# Mutating a nanobody against an Enterobacteriaceae oxidoreductase

A phenylalanine in a surface loop marked this site on an Enterobacteriaceae oxidoreductase, and the starting nanobody wrapped around its ring. Nothing was tested at the bench: all structures and binding effects were computed.

Target sequence: MSQVLLTGATGLVGGHLLRLLQNEPRISTIAAPTRRPLAPAEGVFNPHDPQLTDALAQVVDPVDIVFCCLGTTRREAGSKEAFVHADYTLVVDTALTGKRLGAQHMLVVSAMGANAHSPFFYNRVKGEMEAALIEQDWPRLTIARPSMLSGEREKKAGQ

Starting nanobody: QVQLVESGGGSVQAGGSLRLSCAASGQISPDAEVGWFRQAPGKEREGVAALSVGDGDTYYADSVKGRFTVSLDNAKNTVYLQMNSLKPEDTALYYCAALLPDISIGGLPFSITYWGQGTQVTVSA

Co-folded model of the target and the binder:
Amino acid sequence: MSQVLLTGATGLVGGHLLRLLQNEPRISTIAAPTRRPLAPAEGVFNPHDPQLTDALAQVVDPVDIVFCCLGTTRREAGSKEAFVHADYTLVVDTALTGKRLGAQHMLVVSAMGANAHSPFFYNRVKGEMEAALIEQDWPRLTIARPSMLSGEREKKAGQ
Amino acid sequence: QVQLVESGGGSVQAGGSLRLSCAASGQISPDAEVGWFRQAPGKEREGVAALSVGDGDTYYADSVKGRFTVSLDNAKNTVYLQMNSLKPEDTALYYCAALLPDISIGGLPFSITYWGQGTQVTVSA
């Protein structure tokens, strides 16, 4: 039976993952810290605080697996500082919380163009976030880069 | 959808200048980033310069800083790369690119990069 730390549960990907985890017989509990409250659910501990770091601090039980589904929406495109905070700082905070609580596995949602040497700010921040996680030397680190095909291949958009 | 067409490549002697143009056929939103990459024979493609459309912030690779300038003419929907003090090491195929970072599909934030077909720059010693 595994204990999970999940960040980003109010987003689309994180919400889907929360539902999948609730139905997984090998998962005993889910700590899902959020900025705003989730609907109550059995087996889900949902500390919530407008400052996600403070909600993270309320997770004190051992964790086996970290799932980080944090990422920006359109509301953060207008501020580089807000993007760095959401897509880099809070991701690293999630990872450090999980490591402190004993987690050996982390999965993070990144982006296809992530590259710390990119001239594009968005891709560079995502790449720097990935590099920071790699430097933490996780026994198992999974970096998921969601595939979205541009105008050359549009079948993803039809799903 | 954005289509990008580069022009202005060619051959110059070291110390010379060239100006590359990238005409965009579509709206470049204020959230977009536009810029230039290059690929020399036997090397991986590298970022050269970029500009954030909404705030005008620029980025330059260390190897070109002080010599190259990226700019955007909104009226012409065209991205420029002014290349001064060219060196043989600048020889490469130069690509224009545009990143649209906040494409939402099913509530998920994706980014799309559109690429031009490239224009050759050759700098002889």

That phenylalanine was target Phe120, surrounded by binder Glu33, Phe37, Ala50, Ala97 and Leu99. The binder's CDR2 loop met target Lys80, while CDR3 reached target Val13, Pro146 and Met148. Numbering is sequential along each chain, without an antibody scheme. Each variant was compared with its parent, the best design up to that point.

## Asp55 to Gln, Ser104 to Trp, Gly106 to Val

Per the model, mutating Asp55 to Gln, Ser104 to Trp and Gly106 to Val probably lowered affinity sharply. Binder Asp55 in CDR2 had formed a salt bridge with target Lys80, which neutral glutamine cannot do. The other mutations enlarged CDR3 residues that had made little contact. No reliable complex emerged, leaving the cause unresolved.

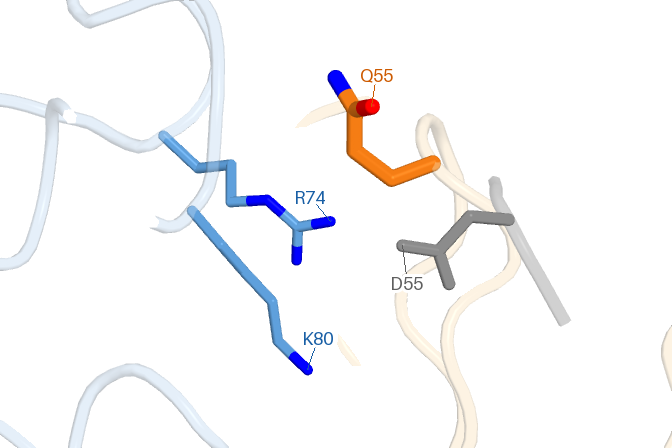
Asp55 to Gln near target Arg74 and Lys80, with the old side chain gray, the new one orange and target residues blue. The close-ups each come from a single predicted structure, whose polar contacts are dashed; some don't hold up in repeat predictions, and the text doesn't count them.

## Asp55 to Asn, Leu99 to Trp

With Asp55 mutated to Asn and Leu99 to Trp, predicted affinity decreased steeply. Asparagine kept aspartate's shape without its charge. Binder Leu99 in CDR3 had rested against target Phe120 and Tyr122, where tryptophan may have been too bulky, but the model could not place this variant dependably.

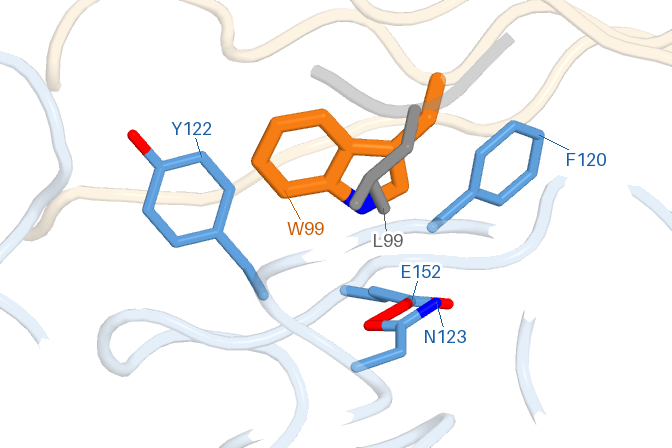
Leu99 to Trp beside target Phe120, Tyr122 and Asn123.

## Tyr59 to Phe

After Tyr59 to Phe, recognition of the target was expected to continue essentially unaltered. This CDR2 ring still touched target Pro119 but lost target Arg124, while binder Asp102 gained contact with target Thr73. The hydroxyl appeared dispensable. With no clear gain, the parent stayed.

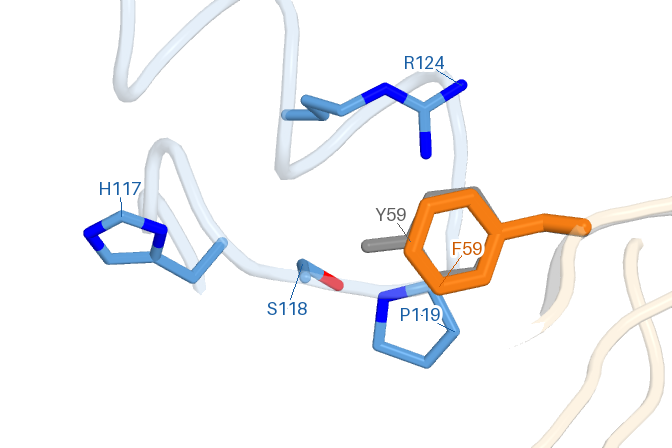
Tyr59 to Phe near target Pro119 and Arg124.

## Tyr59 to Ile, Leu99 to Arg, Asp102 to Thr

Binding after Tyr59 to Ile, Leu99 to Arg and Asp102 to Thr was modelled as much weaker, with no trustworthy pose. The binder gave up its ring against target Pro119, and Asp102, which had only grazed target Thr73 and Arg74. Arginine also put a charge where leucine had met the target's aromatic rings, a plausible but unisolated cost.

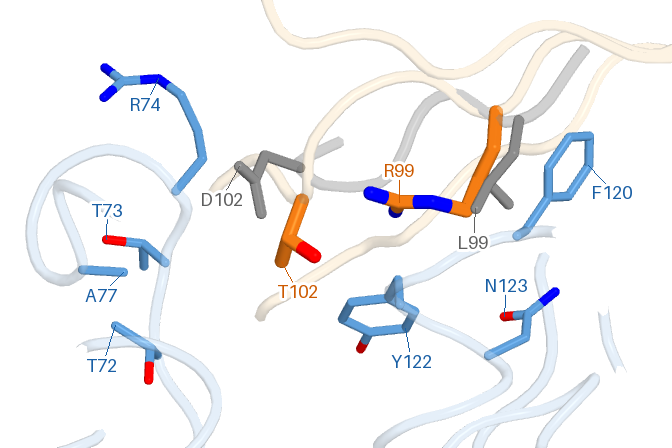
Leu99 to Arg and Asp102 to Thr, with target Thr73, Arg74, Phe120 and Tyr122.

## Glu33 to Met, Gly106 to Tyr

The model marked Glu33 to Met with Gly106 to Tyr as strongly affinity-reducing. Binder Glu33 in CDR1 had lain against target Phe120 and Phe121 and hydrogen-bonded to the backbone of Phe121 and Tyr122. Methionine is a poor substitute for such a hydrogen-bond acceptor, and tyrosine added bulk near target Leu12. The docking was too uncertain to separate these effects.

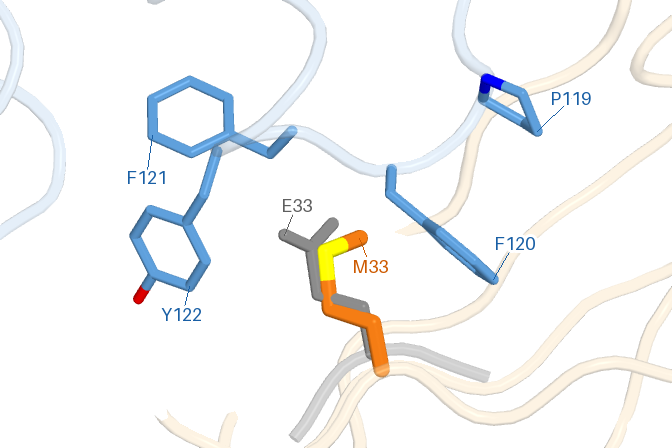
Glu33 to Met beside target Phe120, Phe121 and Tyr122.

## Ala50 to Lys, Phe110 to Ser

Mutating Ala50 to Lys and Phe110 to Ser probably cut affinity heavily, according to the model. Binder Lys50 still touched target Pro119 and Phe120 but brought a like charge close to target Lys80. In CDR3, serine lost phenylalanine's hydrophobic contact with target Pro146 and Met148. The binder shifted, and its Tyr59 left target Arg124. Repulsion and lost packing could both have contributed.

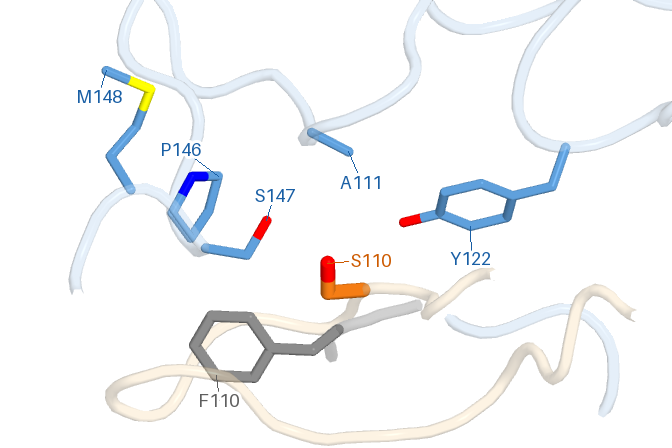
Phe110 to Ser near target Tyr122, Pro146 and Met148.

## Ile112 to Thr

The Ile112 to Thr variant's predicted affinity was roughly maintained. The smaller, more polar CDR3 side chain lost isoleucine's contact with target Met148, and the pose moved. That contact apparently contributed little, and the parent was retained.

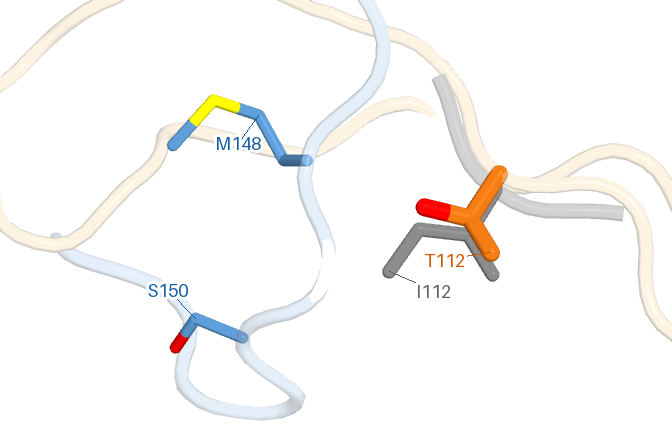
Ile112 to Thr near target Met148 and Ser150.

## Asp57 to Ser, Gly106 to Asn

With Asp57 mutated to Ser and Gly106 to Asn, modelled recognition remained about the same. In a shifted pose, binder Ser57 hydrogen-bonded to target Lys80 in place of the salt bridge, and Asn106 found no stable partner. A neutral polar group therefore seemed adequate at position 57, and glycine was not essential at 106. Neither mutation was kept.

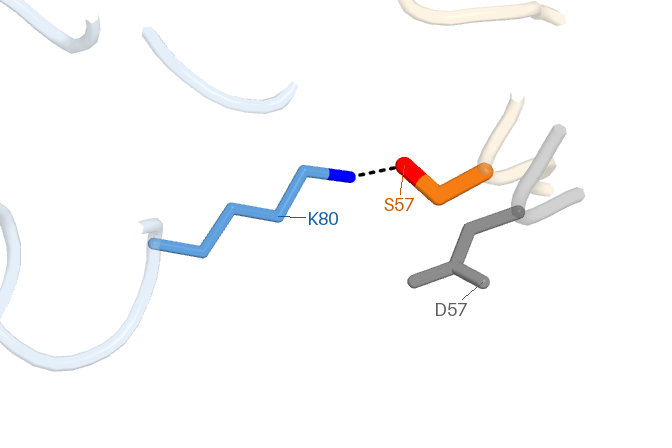
Asp57 to Ser beside target Lys80.

## Asp31 to Asn, Leu100 to Asp, Phe110 to Val

Binding after Asp31 to Asn, Leu100 to Asp and Phe110 to Val was predicted to be stronger. Binder Asn31 in CDR1 gained contact with target Arg74, while position 100 stayed without a steady partner. Val110 kept target Pro146 but released Met148. Elsewhere, binder Pro101 settled against target Arg74 with a backbone-to-backbone hydrogen bond, and binder Pro109 reached target Thr73.

CDR3 thus seemed better seated, though no single mutation could be credited. This variant became the parent.

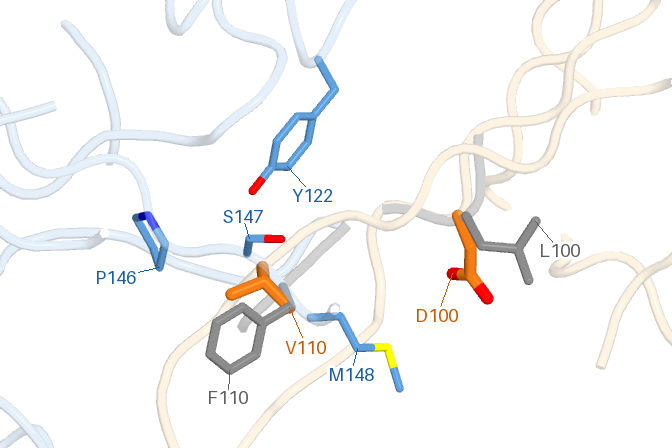
Phe110 to Val and Leu100 to Asp, with target Tyr122, Pro146 and Met148.

## Ser29 to Trp, Leu99 to Gln, Gly106 to Val

The computed verdict on Ser29 to Trp, Leu99 to Gln and Gly106 to Val was a large loss of affinity. Binder Trp29 found no lasting contact, though Val106 reached target Leu12. Gln99 kept target Phe120 and hydrogen-bonded to Asn123, but lost Tyr122. Binder Glu33 also lost its bond to that tyrosine's backbone, and binder Val110 traded target Pro146 for Met148. The new contacts apparently could not offset the weakened hold on Tyr122.

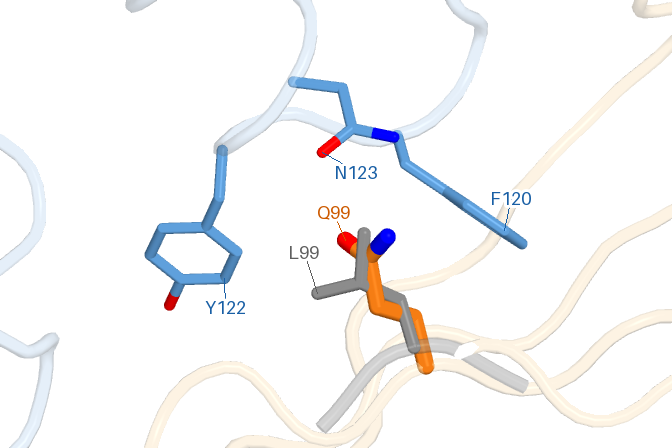
Leu99 to Gln among target Phe120, Tyr122 and Asn123.

## Ile105 to Val, Ser111 to Gly

Per the model, Ile105 to Val with Ser111 to Gly probably boosted affinity. Both trimmed CDR3 side chains. Valine preserved isoleucine's contact with target Met148, while glycine only brushed target Tyr122, which serine had pressed against. These contacts did not explain the gain, although glycine may have let the loop fit more comfortably. Both mutations were carried forward.

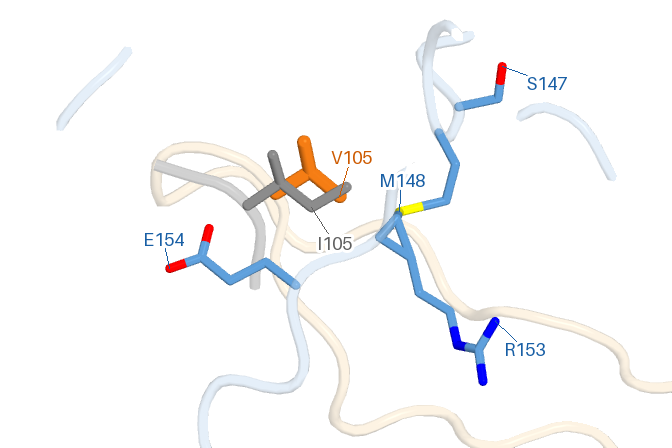
Ile105 to Val near target Ser147 and Met148.

## Asp100 to Ser, Asp102 to Pro, Gly106 to Pro

For the variant with Asp100 to Ser, Asp102 to Pro and Gly106 to Pro, computed affinity decreased greatly. In this parent, binder Asp102 hydrogen-bonded to the backbone of target Arg74 and Arg75. Pro102 offered only a backbone bond to Arg75, and positions 100 and 106 remained largely unengaged.

The pose shifted, and binder Asn31 and Pro101 lost target Arg74, despite fresh contacts with target Tyr122, Ser147 and Met148. Prolines restrict backbone geometry and may have distorted CDR3.

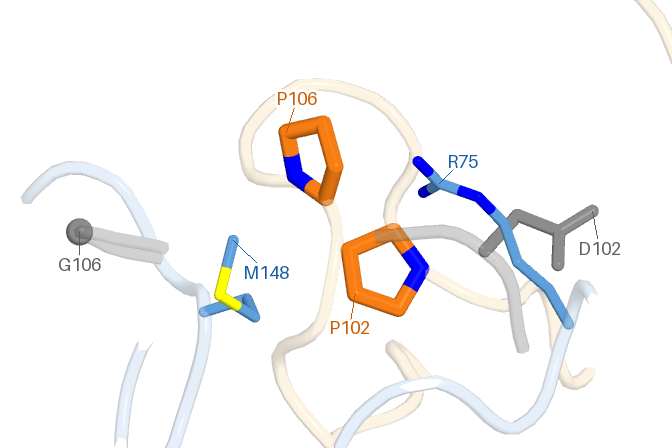
Asp102 to Pro and Gly106 to Pro near target Arg75 and Met148, with the old binder laid onto the new pose.

## Tyr59 to Leu, Asp102 to Ser

Once Tyr59 was mutated to Leu and Asp102 to Ser, recognition was predicted to deteriorate badly. Binder Leu59 still met target Pro119, but Ser102 lost aspartate's hydrogen bonds to the target backbone. Binder Pro101 also lost its bond to target Arg74, although binder Asn31 picked up Arg75. This suggested that the carboxylate helped anchor CDR3, though losing the ring at 59 may also have mattered.

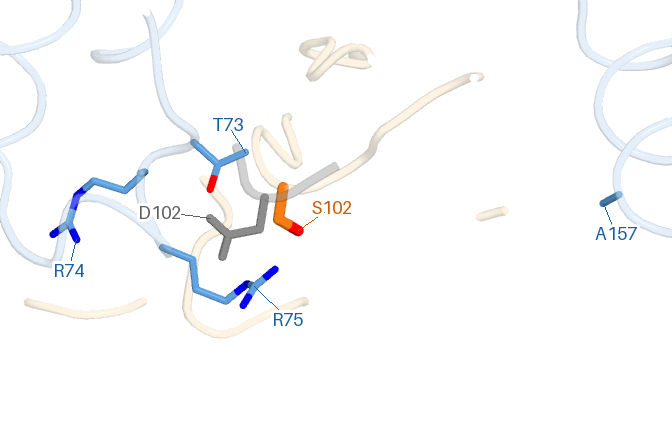
Asp102 to Ser beside target Thr73, Arg74 and Arg75.

## Pro101 to Ala, Leu108 to Val, Tyr114 to Ile

Binding after the CDR3 mutations Pro101 to Ala, Leu108 to Val and Tyr114 to Ile was expected to be weaker. Alanine preserved proline's contacts with target Arg74 and Tyr122. The shorter Val108 kept target Val13 and Pro146 but no longer reached target Val109, and Ile114 lost tyrosine's hydrogen bond and packing with target Arg153. Binder Asp102 also lost its bond to target Arg74. Several small losses may have added up.

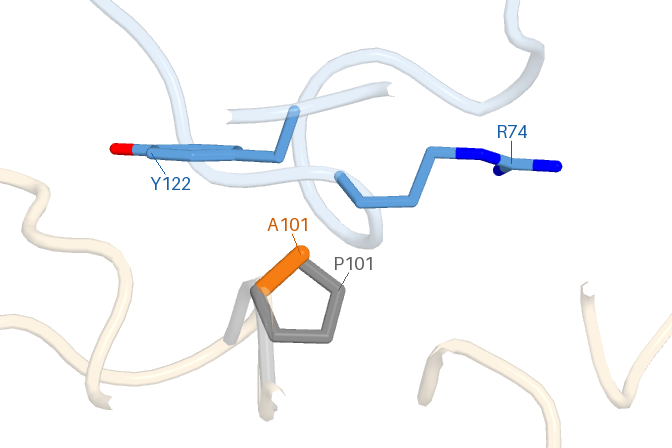
Pro101 to Ala near target Arg74 and Tyr122.

## Ser104 to Arg

The model classed Ser104 to Arg as affinity-enhancing. Serine at this CDR3 position had scarcely reached target Thr73, whereas the long, positive arginine formed a salt bridge with target Glu76. Because the mutation came alone, the gain belonged to it, most likely through that charge pairing. This variant became the parent.

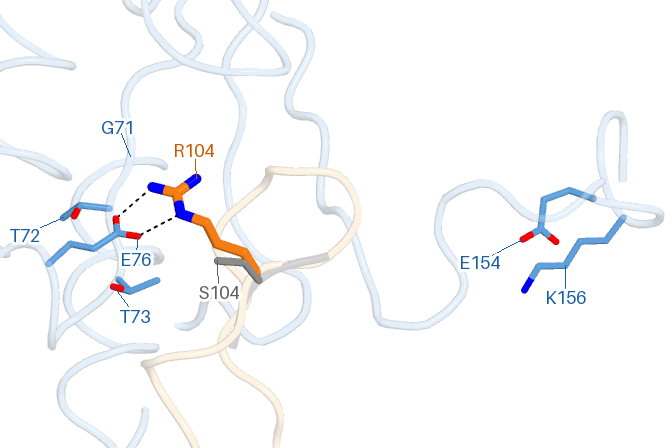
Ser104 to Arg near target Thr73 and Glu76.

## Gly35 to Pro, Ser52 to Ala

According to the model, Gly35 to Pro with Ser52 to Ala probably lowered affinity by a wide margin. Alanine lacked the hydroxyl that had bonded binder Ser52 to target Lys80. Pro35 in CDR1 pressed against target Pro119 and Phe120, but binder Ala50 and Ala97 lost Phe120, suggesting that proline crowded the pocket. Binder Asp102 lost its bond to target Arg74, and new CDR3 contacts with target Phe120 and Tyr122 did not compensate.

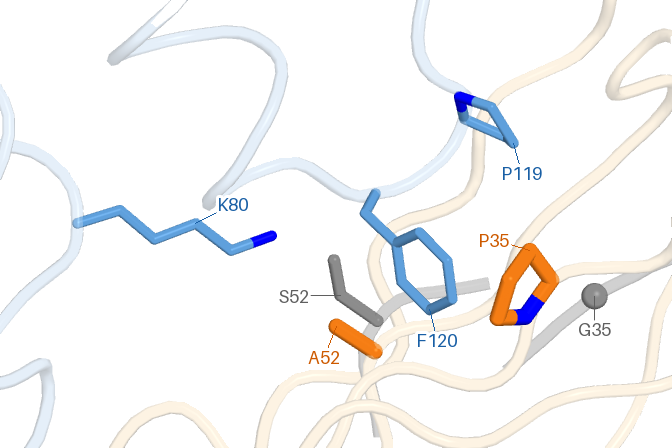
Gly35 to Pro and Ser52 to Ala, with target Lys80, Pro119 and Phe120.

## Arg104 to Leu, Gly107 to Phe

With Arg104 mutated to Leu and Gly107 to Phe, predicted affinity decreased sharply. Binder Leu104 touched target Thr73 but could not pair with Glu76, and Phe107 lay against target Leu12, which glycine had only skimmed. The result fitted a useful salt bridge, although replacing glycine could also have strained CDR3.

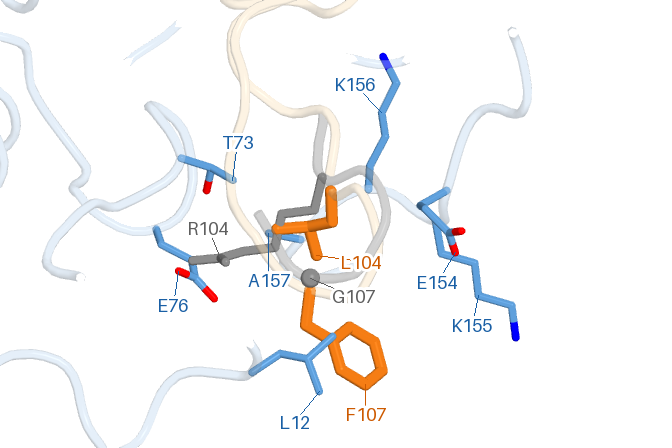
Arg104 to Leu and Gly107 to Phe, with target Leu12, Thr73 and Glu76.

## Asn31 to Ser, Leu108 to Ile, Val110 to Ile

After Asn31 to Ser, Leu108 to Ile and Val110 to Ile, modelled recognition deteriorated. Binder Ser31 largely withdrew from target Arg74, and Ile110 simply retained target Pro146. Binder Ile108 missed target Val109, as valine had. Both branch close to the backbone, so leucine's shape may have reached that hydrophobic patch better.

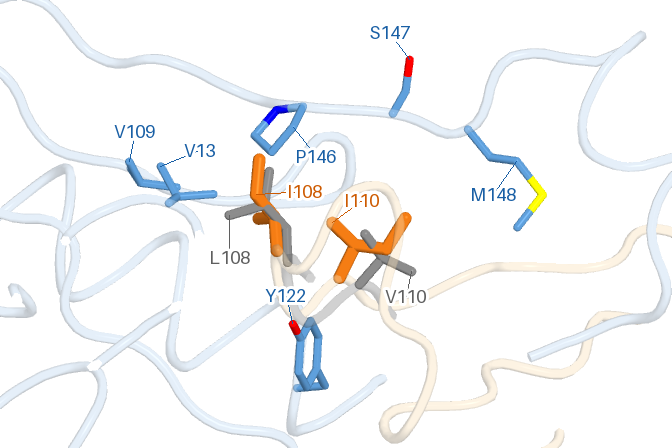
Leu108 to Ile and Val110 to Ile near target Val13, Val109 and Pro146.

## What the target wanted from a binder

The best design was the Ser104 to Arg variant, which also carried Asp31 to Asn, Leu100 to Asp, Ile105 to Val, Phe110 to Val and Ser111 to Gly. Its interface was confidently modelled, and its predicted binding far exceeded that of the starting nanobody.

Final nanobody: QVQLVESGGGSVQAGGSLRLSCAASGQISPNAEVGWFRQAPGKEREGVAALSVGDGDTYYADSVKGRFTVSLDNAKNTVYLQMNSLKPEDTALYYCAALDPDIRVGGLPVGITYWGQGTQVTVSA

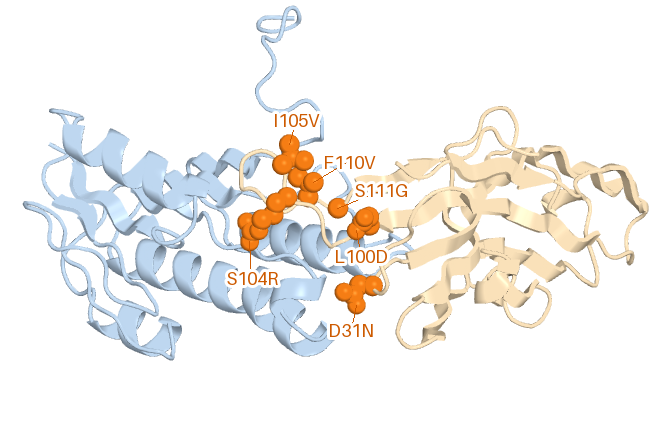
The final complex, with the target pale blue, the binder pale orange and side chains that differ from the start as orange spheres.

The predictions favored a snug pocket for target Phe120, lined by binder Phe37, Leu99 and small residues at 35, 50 and 97, with Glu33 bonding to the target backbone. Target Lys80 suited acidic or hydroxyl-bearing partners at binder positions 52, 55 and 57, and target Pro119 suited an aromatic ring at 59.

They also favored binder Asn31, Pro101 and Asp102 along target Arg74 and Arg75, and a positive side chain at 104 facing target Glu76, the only gain isolated by a single mutation. Binder Leu108 and Val110 suited the hydrophobic surface around target Val13 and Pro146, and Gly111 ended up bonding to target Tyr122 through its backbone.

The changes to avoid were a positive charge near target Lys80, loss of binder Asp55 or Asp102, bulky or polar replacements for Leu99, new prolines, and large hydrophobic groups at binder positions 106 and 107. Each of these warnings came from variants with several mutations, so each remained an inference from computed results.